Engineer: The target is an antibiotic biosynthesis monooxygenase, possibly just one domain of it: MGDGFRGCARPIHSHDPELGMIRSLLRMKVKPGRERAFAALFEERQIPERAMAIPGCLSVELSIIDAGEILSTALWASPEAYQGWLNSPGRVDDIAALLPLLANVPDAVSPSEICEILLTSSQPVSGD

The starting design is a 75-residue minibinder: SLKKEIKELFDKLLKTNDKDHAFILFAFIVAIFKEYGGPGAKLPTEIFNYVAKNYPKMTVDDVKEQAKKIVDELQ

Structure prediction before any mutation:
């Protein structure tokens, strides 16, 4: 019995709540007009690449919600993968470097939000 | 006032259970204190460097404890 006979249309527990995937979300208010500078510094410090290097990091996005408001998100295969990112070196230096671009208000950053992924949908790509 | 602003930040810091959120509030407190305390204020810088160096091993409560040291100097 070989492993090579996986059917492309046979999902295994794709709706199973025990999958353990999570999405992390971090909302930030930035100084007016500094949204592009924030994103450029985020990129220059290679934050997305460093997060993607953590085993189990599936995706990283930085997006604009509104003028002056940025959302940093990542999808993790497990809570352990996310914990690996939290324990990684350099994150405090990233925060310190980005801090001058944040709005000078106590609510410039909210607590991280963790979303448990309950449902996902995907299709195998050809060549499997 | 700057003292009021620092106390508001510290009150929020004491309520959070998110270490990164706590660190960002801590970093704002350090920045304001350095502006308020004048040139050569060493304690906030020393505490900031300690937290930055040890951060991966610190808990949220550890960050709160270090922030308290800074806030206590306002007295």
């Amino acid at each position: 019995m070989g492993d090579g006979f996986r059917g492309c249309a046979r999902p295994i527990h794709s709706h199973d709540p025990e999958l353990g995937m999570i999405r992390s979300l971090l909302r930030m208010k930035v100084k007016p007009g500094r949204e592009r500078a924030f994103a450029a510094l985020f990129e220059e410090r290679q934050i997305p690449e460093r997060a993607m290097a953590i085993p189990g990091c599936l995706s990283v996005e930085l997006s604009i919600i509104d003028a002056g408001e940025i959302l940093s998100t990542a999808l993790w295969a497990s809570p352990e993968a996310y914990q690996g990112w939290l324990n990684s070196p350099g994150r405090v230096d990233d925060i310190a470097a980005l801090l001058p671009l944040l709005a000078n208000v106590p609510d410039a950053v909210s607590p991280s939000e963790i979303c448990e992924i309950l449902l996902t949908s995907s299709q195998p790509v050809s060549g499997d | 006032s700057l003292k009021k602003e620092i106390k508001e930040l510290f009150d929020k810091l004491l309520k959070t259970n998110d270490k990164d959120h706590a660190f960002i509030l801590f970093a704002f407190i350090v920045a304001i204190f350095k502006e308020y305390g004048g040139p050569g204020a060493k304690l906030p810088t020393e505490i900031f460097n300690y937290v930055a160096k040890n951060y991966p091993k610190m808990t949220v409560d550890d960050v709160k404890e270090q922030a308290k040291k800074i806030v206590d100097e306002l007295q």

Where do they meet?

Analyst: The binder's second helix lies against a helical stretch of the target bearing Arg91, Val92, Ile95 and Leu99. It also meets the target loop from Leu102 to Ser112, as do the binder's first helix and the loop after it. All structures and outcomes here are computed predictions, unchecked by experiment.

Engineer: If Leu9 to Phe goes into the binder, is the complex more or less stable?

Analyst: Far more stable, by prediction. In the first helix, Leu9 rests on target Pro106, while Phe reaches Val105 too. The larger ring probably covers more of this nonpolar part of the loop. This variant becomes the running best.

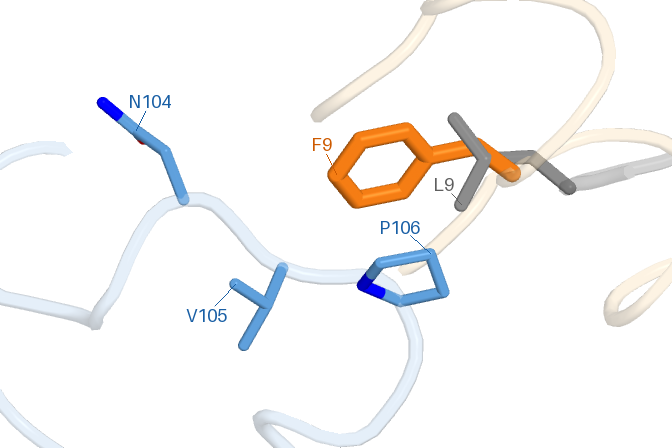
Leu9 to Phe beside target Asn104, Val105 and Pro106, with the old side chain gray, the new one orange and target residues blue. These views use one predicted model apiece and draw its polar contacts as dashes; the text follows the consensus of the predictions, so the two can differ.

Engineer: My colleague thinks the Tyr55 to Ser variant binds more poorly than the running best. Does it?

Analyst: No, it is predicted to bind more strongly. Tyr55, in the third helix, lies against target Val92, whereas Ser only grazes Ser88 and Val92. However, binder Phe48 now meets target Val92 and Ala96, and binder Lys19 hydrogen-bonds to target Asn87. Removing the bulky ring may let the binder settle closer. Ser55 is carried forward.

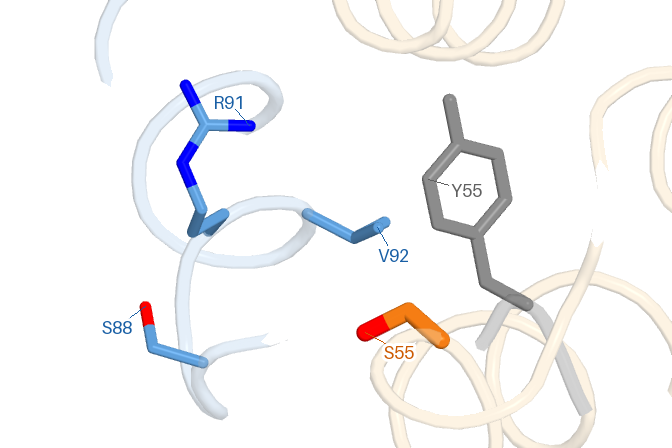
Tyr55 to Ser near target Ser88, Arg91 and Val92.

Engineer: Does Lys12 to Met with Asp18 to Leu weaken or strengthen the grip?

Analyst: It greatly weakens the predicted grip, and the variant cannot be placed reliably. Lys12, in the first helix, touches target Pro106 and forms a salt bridge with Asp107. Asp18, in the following loop, touches target Pro111 and hydrogen-bonds to Ser112. Nonpolar replacements cannot make those polar links, though either mutation could be responsible. Neither is kept.

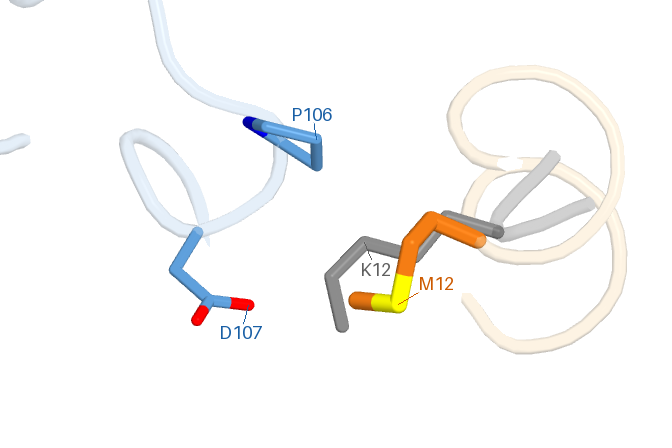
Lys12 to Met, laid onto the earlier design's pose, near target Pro106 and Asp107.

Engineer: How does binding shift, if at all, with Ile24 to Phe?

Analyst: Predicted binding hardly shifts. Ile24, in the second helix, sits against target Ile95 and Val109. Phe adds target Leu26, Met28 and Leu102, while binder Phe28 loses target Asn104. There seems to be room for a ring, but the added contacts bring no clear benefit, so Ile stays.

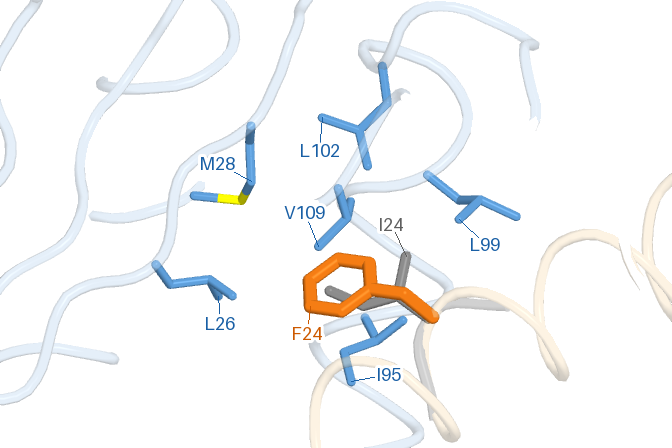
Ile24 to Phe among target Leu26, Met28, Ile95, Leu102 and Val109.

Engineer: Briefly, what is the binding consequence of His21 to Ile?

Analyst: A steep predicted decline, with no dependable binding pose. His21, in the second helix, lies along target Val109, Ser110 and Pro111 and hydrogen-bonds to the Val109 backbone. The Ile side chain cannot make that bond, which probably anchors the binder to the loop. His stays.

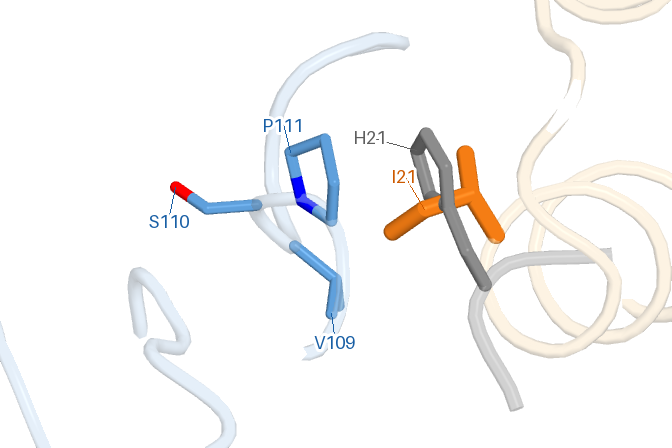
His21 to Ile beside target Val109, Ser110 and Pro111.

Engineer: Verdict on Ser55 to Asn?

Analyst: Detrimental, as modelled. Where Ser makes little contact, Asn presses on target Val92 and hydrogen-bonds to the backbone of Ser88 and Val92. Those gains don't explain the result. Since Ser beats both Asn and Tyr, small size may be what matters, and it remains.

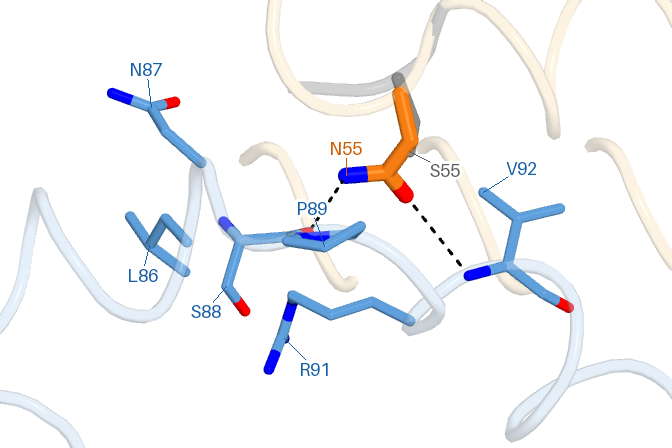
Ser55 to Asn near target Ser88, Pro89 and Val92.

Engineer: With Glu8 to Gln, is the complex more or less stable?

Analyst: About equally stable in the prediction. Either side chain only brushes target Pro106 from the first helix, so the charge seems to matter little. Glu stays.

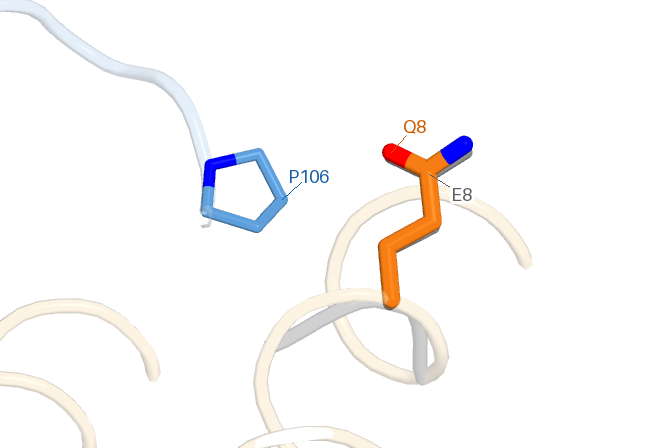
Glu8 to Gln near target Pro106.

Engineer: Does Phe9 to Tyr bind more poorly than the running best, as my colleague suspects?

Analyst: No, computed binding is comparable. Tyr keeps the contacts with target Val105 and Pro106 and adds a hydrogen bond to the Val105 backbone, while binder Phe28 loses target Asn104. The shared aromatic ring appears to do the useful work. Phe is retained.

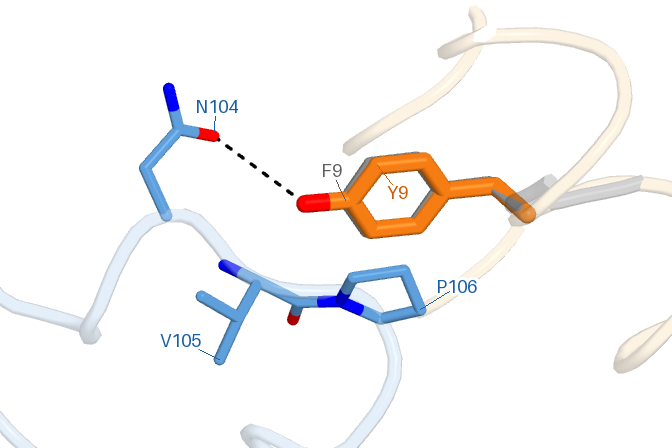
Phe9 to Tyr beside target Asn104, Val105 and Pro106.

Engineer: Does Asp20 to Tyr with Leu25 to Ser loosen or tighten the grip?

Analyst: It is predicted to loosen it sharply. Both sit in the second helix. Asp20 touches target Leu26 and forms a salt bridge with Arg91. Tyr hydrogen-bonds to target Trp85 and Arg91 and meets Leu86 and Ile95, but lacks the charge. Leu25 skims target Pro106 and Val109, while Ser makes no lasting contact. Binder Lys12 and His21 also lose packing against target Asp107 and Val109, respectively. The lost salt bridge is a plausible cause, but the mutations' effects cannot be separated. Both are dropped.

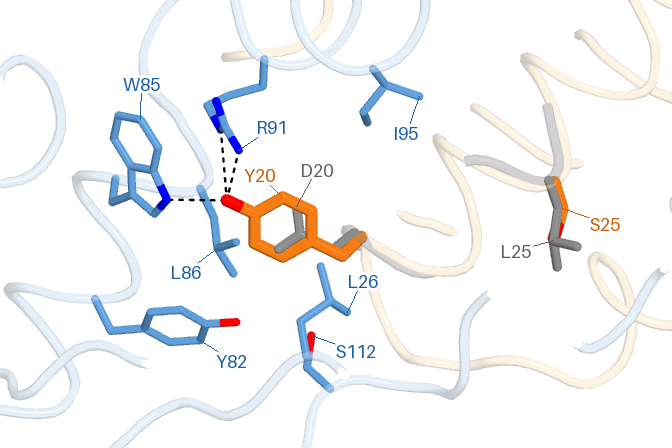
Asp20 to Tyr and Leu25 to Ser, with target Leu26, Trp85, Leu86, Arg91 and Ile95.

Engineer: Which way, if any, does binding move with Lys19 to Thr and Phe23 to Val?

Analyst: Far downward, by prediction. In the second helix, Thr19 loses Lys's hydrogen bond to target Asn87, and Val23 keeps target Val92 but loses Ile95. Binder Asp18 also loses a hydrogen bond to target Ser112, and binder Phe28 and Pro56 part from target Asn104 and Pro89. The shorter side chains may lack reach, though neither can be blamed alone. The running best stands.

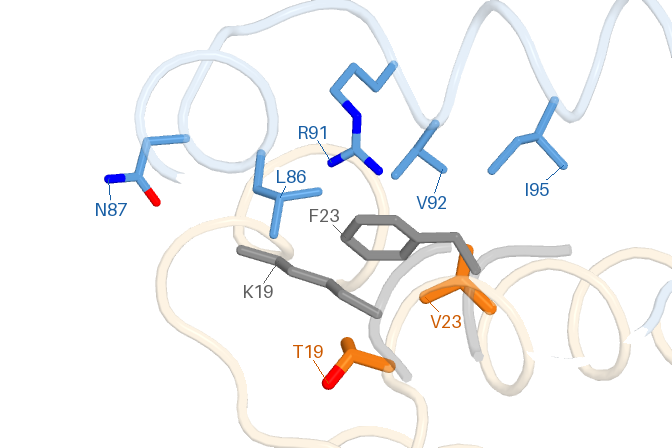
Phe23 to Val and Lys19 to Thr near target Asn87, Val92 and Ile95.

Engineer: In brief, what effect does Phe28 to Tyr have on binding?

Analyst: Essentially none is predicted. Both rings reach from the second helix to target Leu99 and Leu102. Tyr exchanges contacts with target Asn104 and Ala108 for a hydrogen bond to the Ala103 backbone, apparently an even trade. Phe stays.

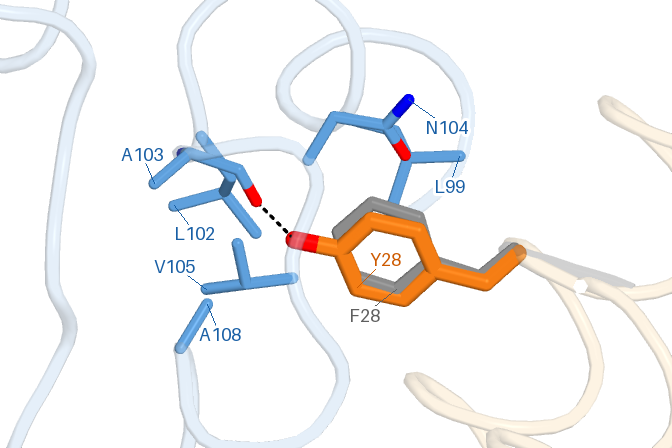
Phe28 to Tyr among target Leu99, Leu102, Ala103 and Ala108.

Engineer: Verdict on Ile24 to Glu?

Analyst: Severely detrimental in the prediction, leaving no trustworthy pose. Ile's contacts with target Ile95 and Val109 are hydrophobic, and burying a charge there is probably costly. That also fits the tolerance for Phe. Ile remains.

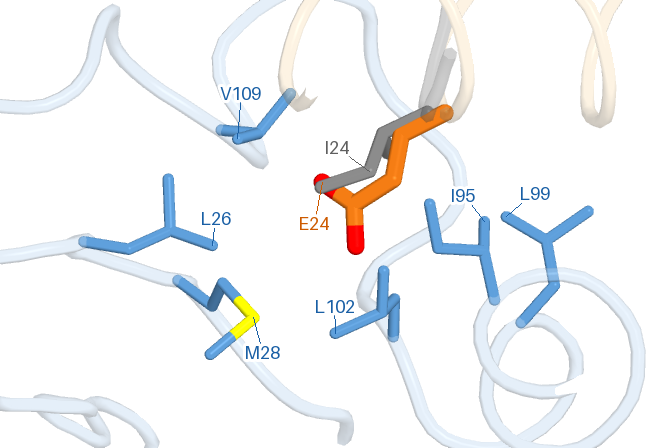
Ile24 to Glu, laid onto the earlier design's pose, among target Ile95, Leu99, Leu102 and Val109.

Engineer: If Lys19 to Asn and Ala27 to Val go in together, is the complex more or less stable?

Analyst: More stable, as computed. In the second helix, Ala27 meets only target Leu99, while Val also reaches Ile95 and Ala96, plausibly filling a hydrophobic gap. Asn19 swaps the hydrogen bond to target Asn87 for one to Arg91 and rests on Leu86. Binder Phe23 and Phe28 lose target Ile95 and Asn104, respectively. The credit goes to the pair, and both join the running best.

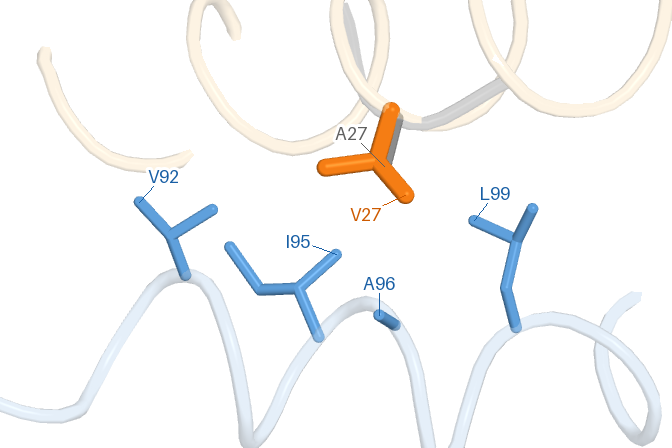
Ala27 to Val beside target Ile95, Ala96 and Leu99.

Engineer: My colleague expects Phe48 to Trp to bind more poorly than the running best. Is that so?

Analyst: Yes, predicted binding is weaker. Both rings reach target Val92 and Ala96 from the third helix, but with Trp, binder Ala52 loses target Val92 and binder Leu25 loses target Val109. The larger ring may hold the surfaces apart. Phe stays.

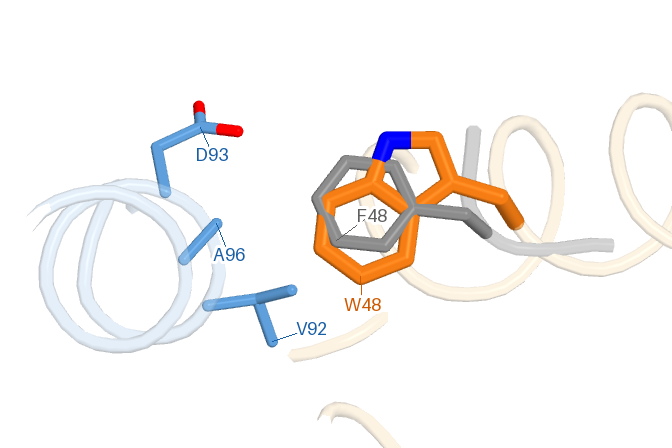
Phe48 to Trp near target Val92, Asp93 and Ala96.

Engineer: Does Glu8 to Tyr weaken or strengthen the grip?

Analyst: Neither, the modelled grip is essentially unchanged. Like Glu and Gln, Tyr scarcely reaches target Pro106, which suggests a peripheral position. Glu is kept.

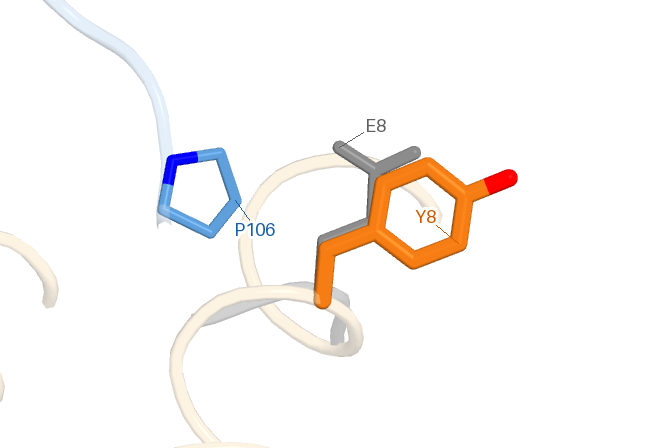
Glu8 to Tyr near target Pro106.

Engineer: How does binding shift, if at all, with His21 to Gln?

Analyst: No real shift is predicted. Gln keeps the hydrogen bond to the target Val109 backbone and the packing against Val109 and Pro111, though not Ser110. Nearby contacts rearrange, with binder Asp20 gaining a hydrogen bond to target Ser112 as binder Asp18 loses one. Set beside the Ile result, this suggests the backbone bond matters more than the ring. His stays.

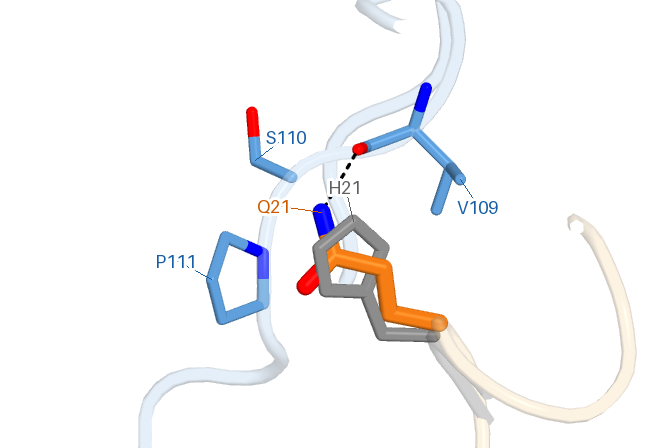
His21 to Gln beside target Val109, Ser110 and Pro111.

Engineer: Sum up the binding consequence of Phe23 to Leu.

Analyst: Little or none, by prediction. Phe23 now touches only target Val92, and Leu touches Ile95 as well. A sizeable aliphatic side chain seems to serve about as well as the ring. Phe remains.

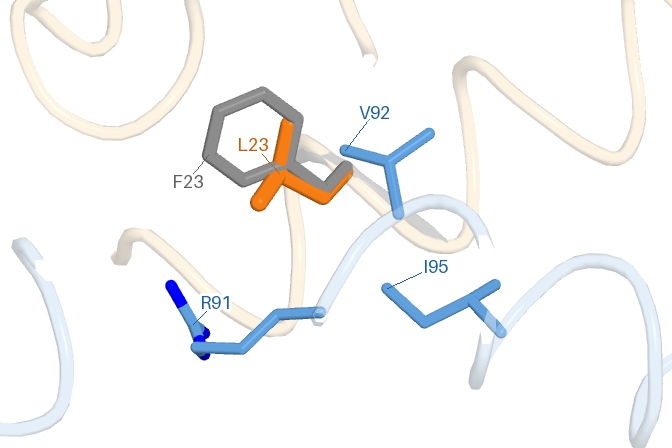
Phe23 to Leu near target Arg91, Val92 and Ile95.

Engineer: Which design ranks best overall?

Analyst: The one carrying Leu9 to Phe, Lys19 to Asn, Ala27 to Val and Tyr55 to Ser, predicted to bind far better than the start, with a confidently modelled interface: SLKKEIKEFFDKLLKTNDNDHAFILFVFIVAIFKEYGGPGAKLPTEIFNYVAKNSPKMTVDDVKEQAKKIVDELQ

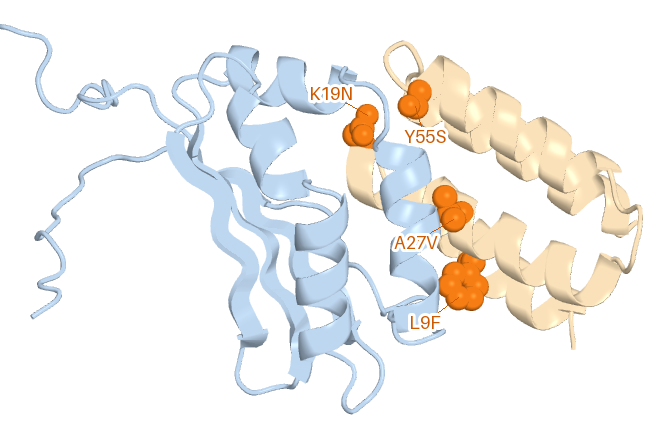
The whole final complex, with the target pale blue, the binder pale orange and side chains that differ from the start as orange spheres.

Engineer: What does this target want from a binder?

Analyst: The predictions favor a hydrophobic center, with binder positions 23, 24, 27, 28 and 48 covering target Val92, Ile95, Ala96, Leu99, Leu102 and Val109. They also favor an aromatic ring at binder position 9, against target Val105 and Pro106, and a small side chain at binder position 55.

Around that center, they favor His or Gln at binder position 21 to bond with the target Val109 backbone, and binder Asn19 together with Val27. Binder Lys12, Asp18 and Asp20 seem worth keeping for their polar links to target Asp107, Ser112 and Arg91, though that evidence comes from paired mutations.

In the binder, the predictions argue against a negative charge at 24, a nonpolar side chain at 21 and extra bulk at 48 or 55. An added contact or hydrogen bond does not by itself mean stronger predicted binding.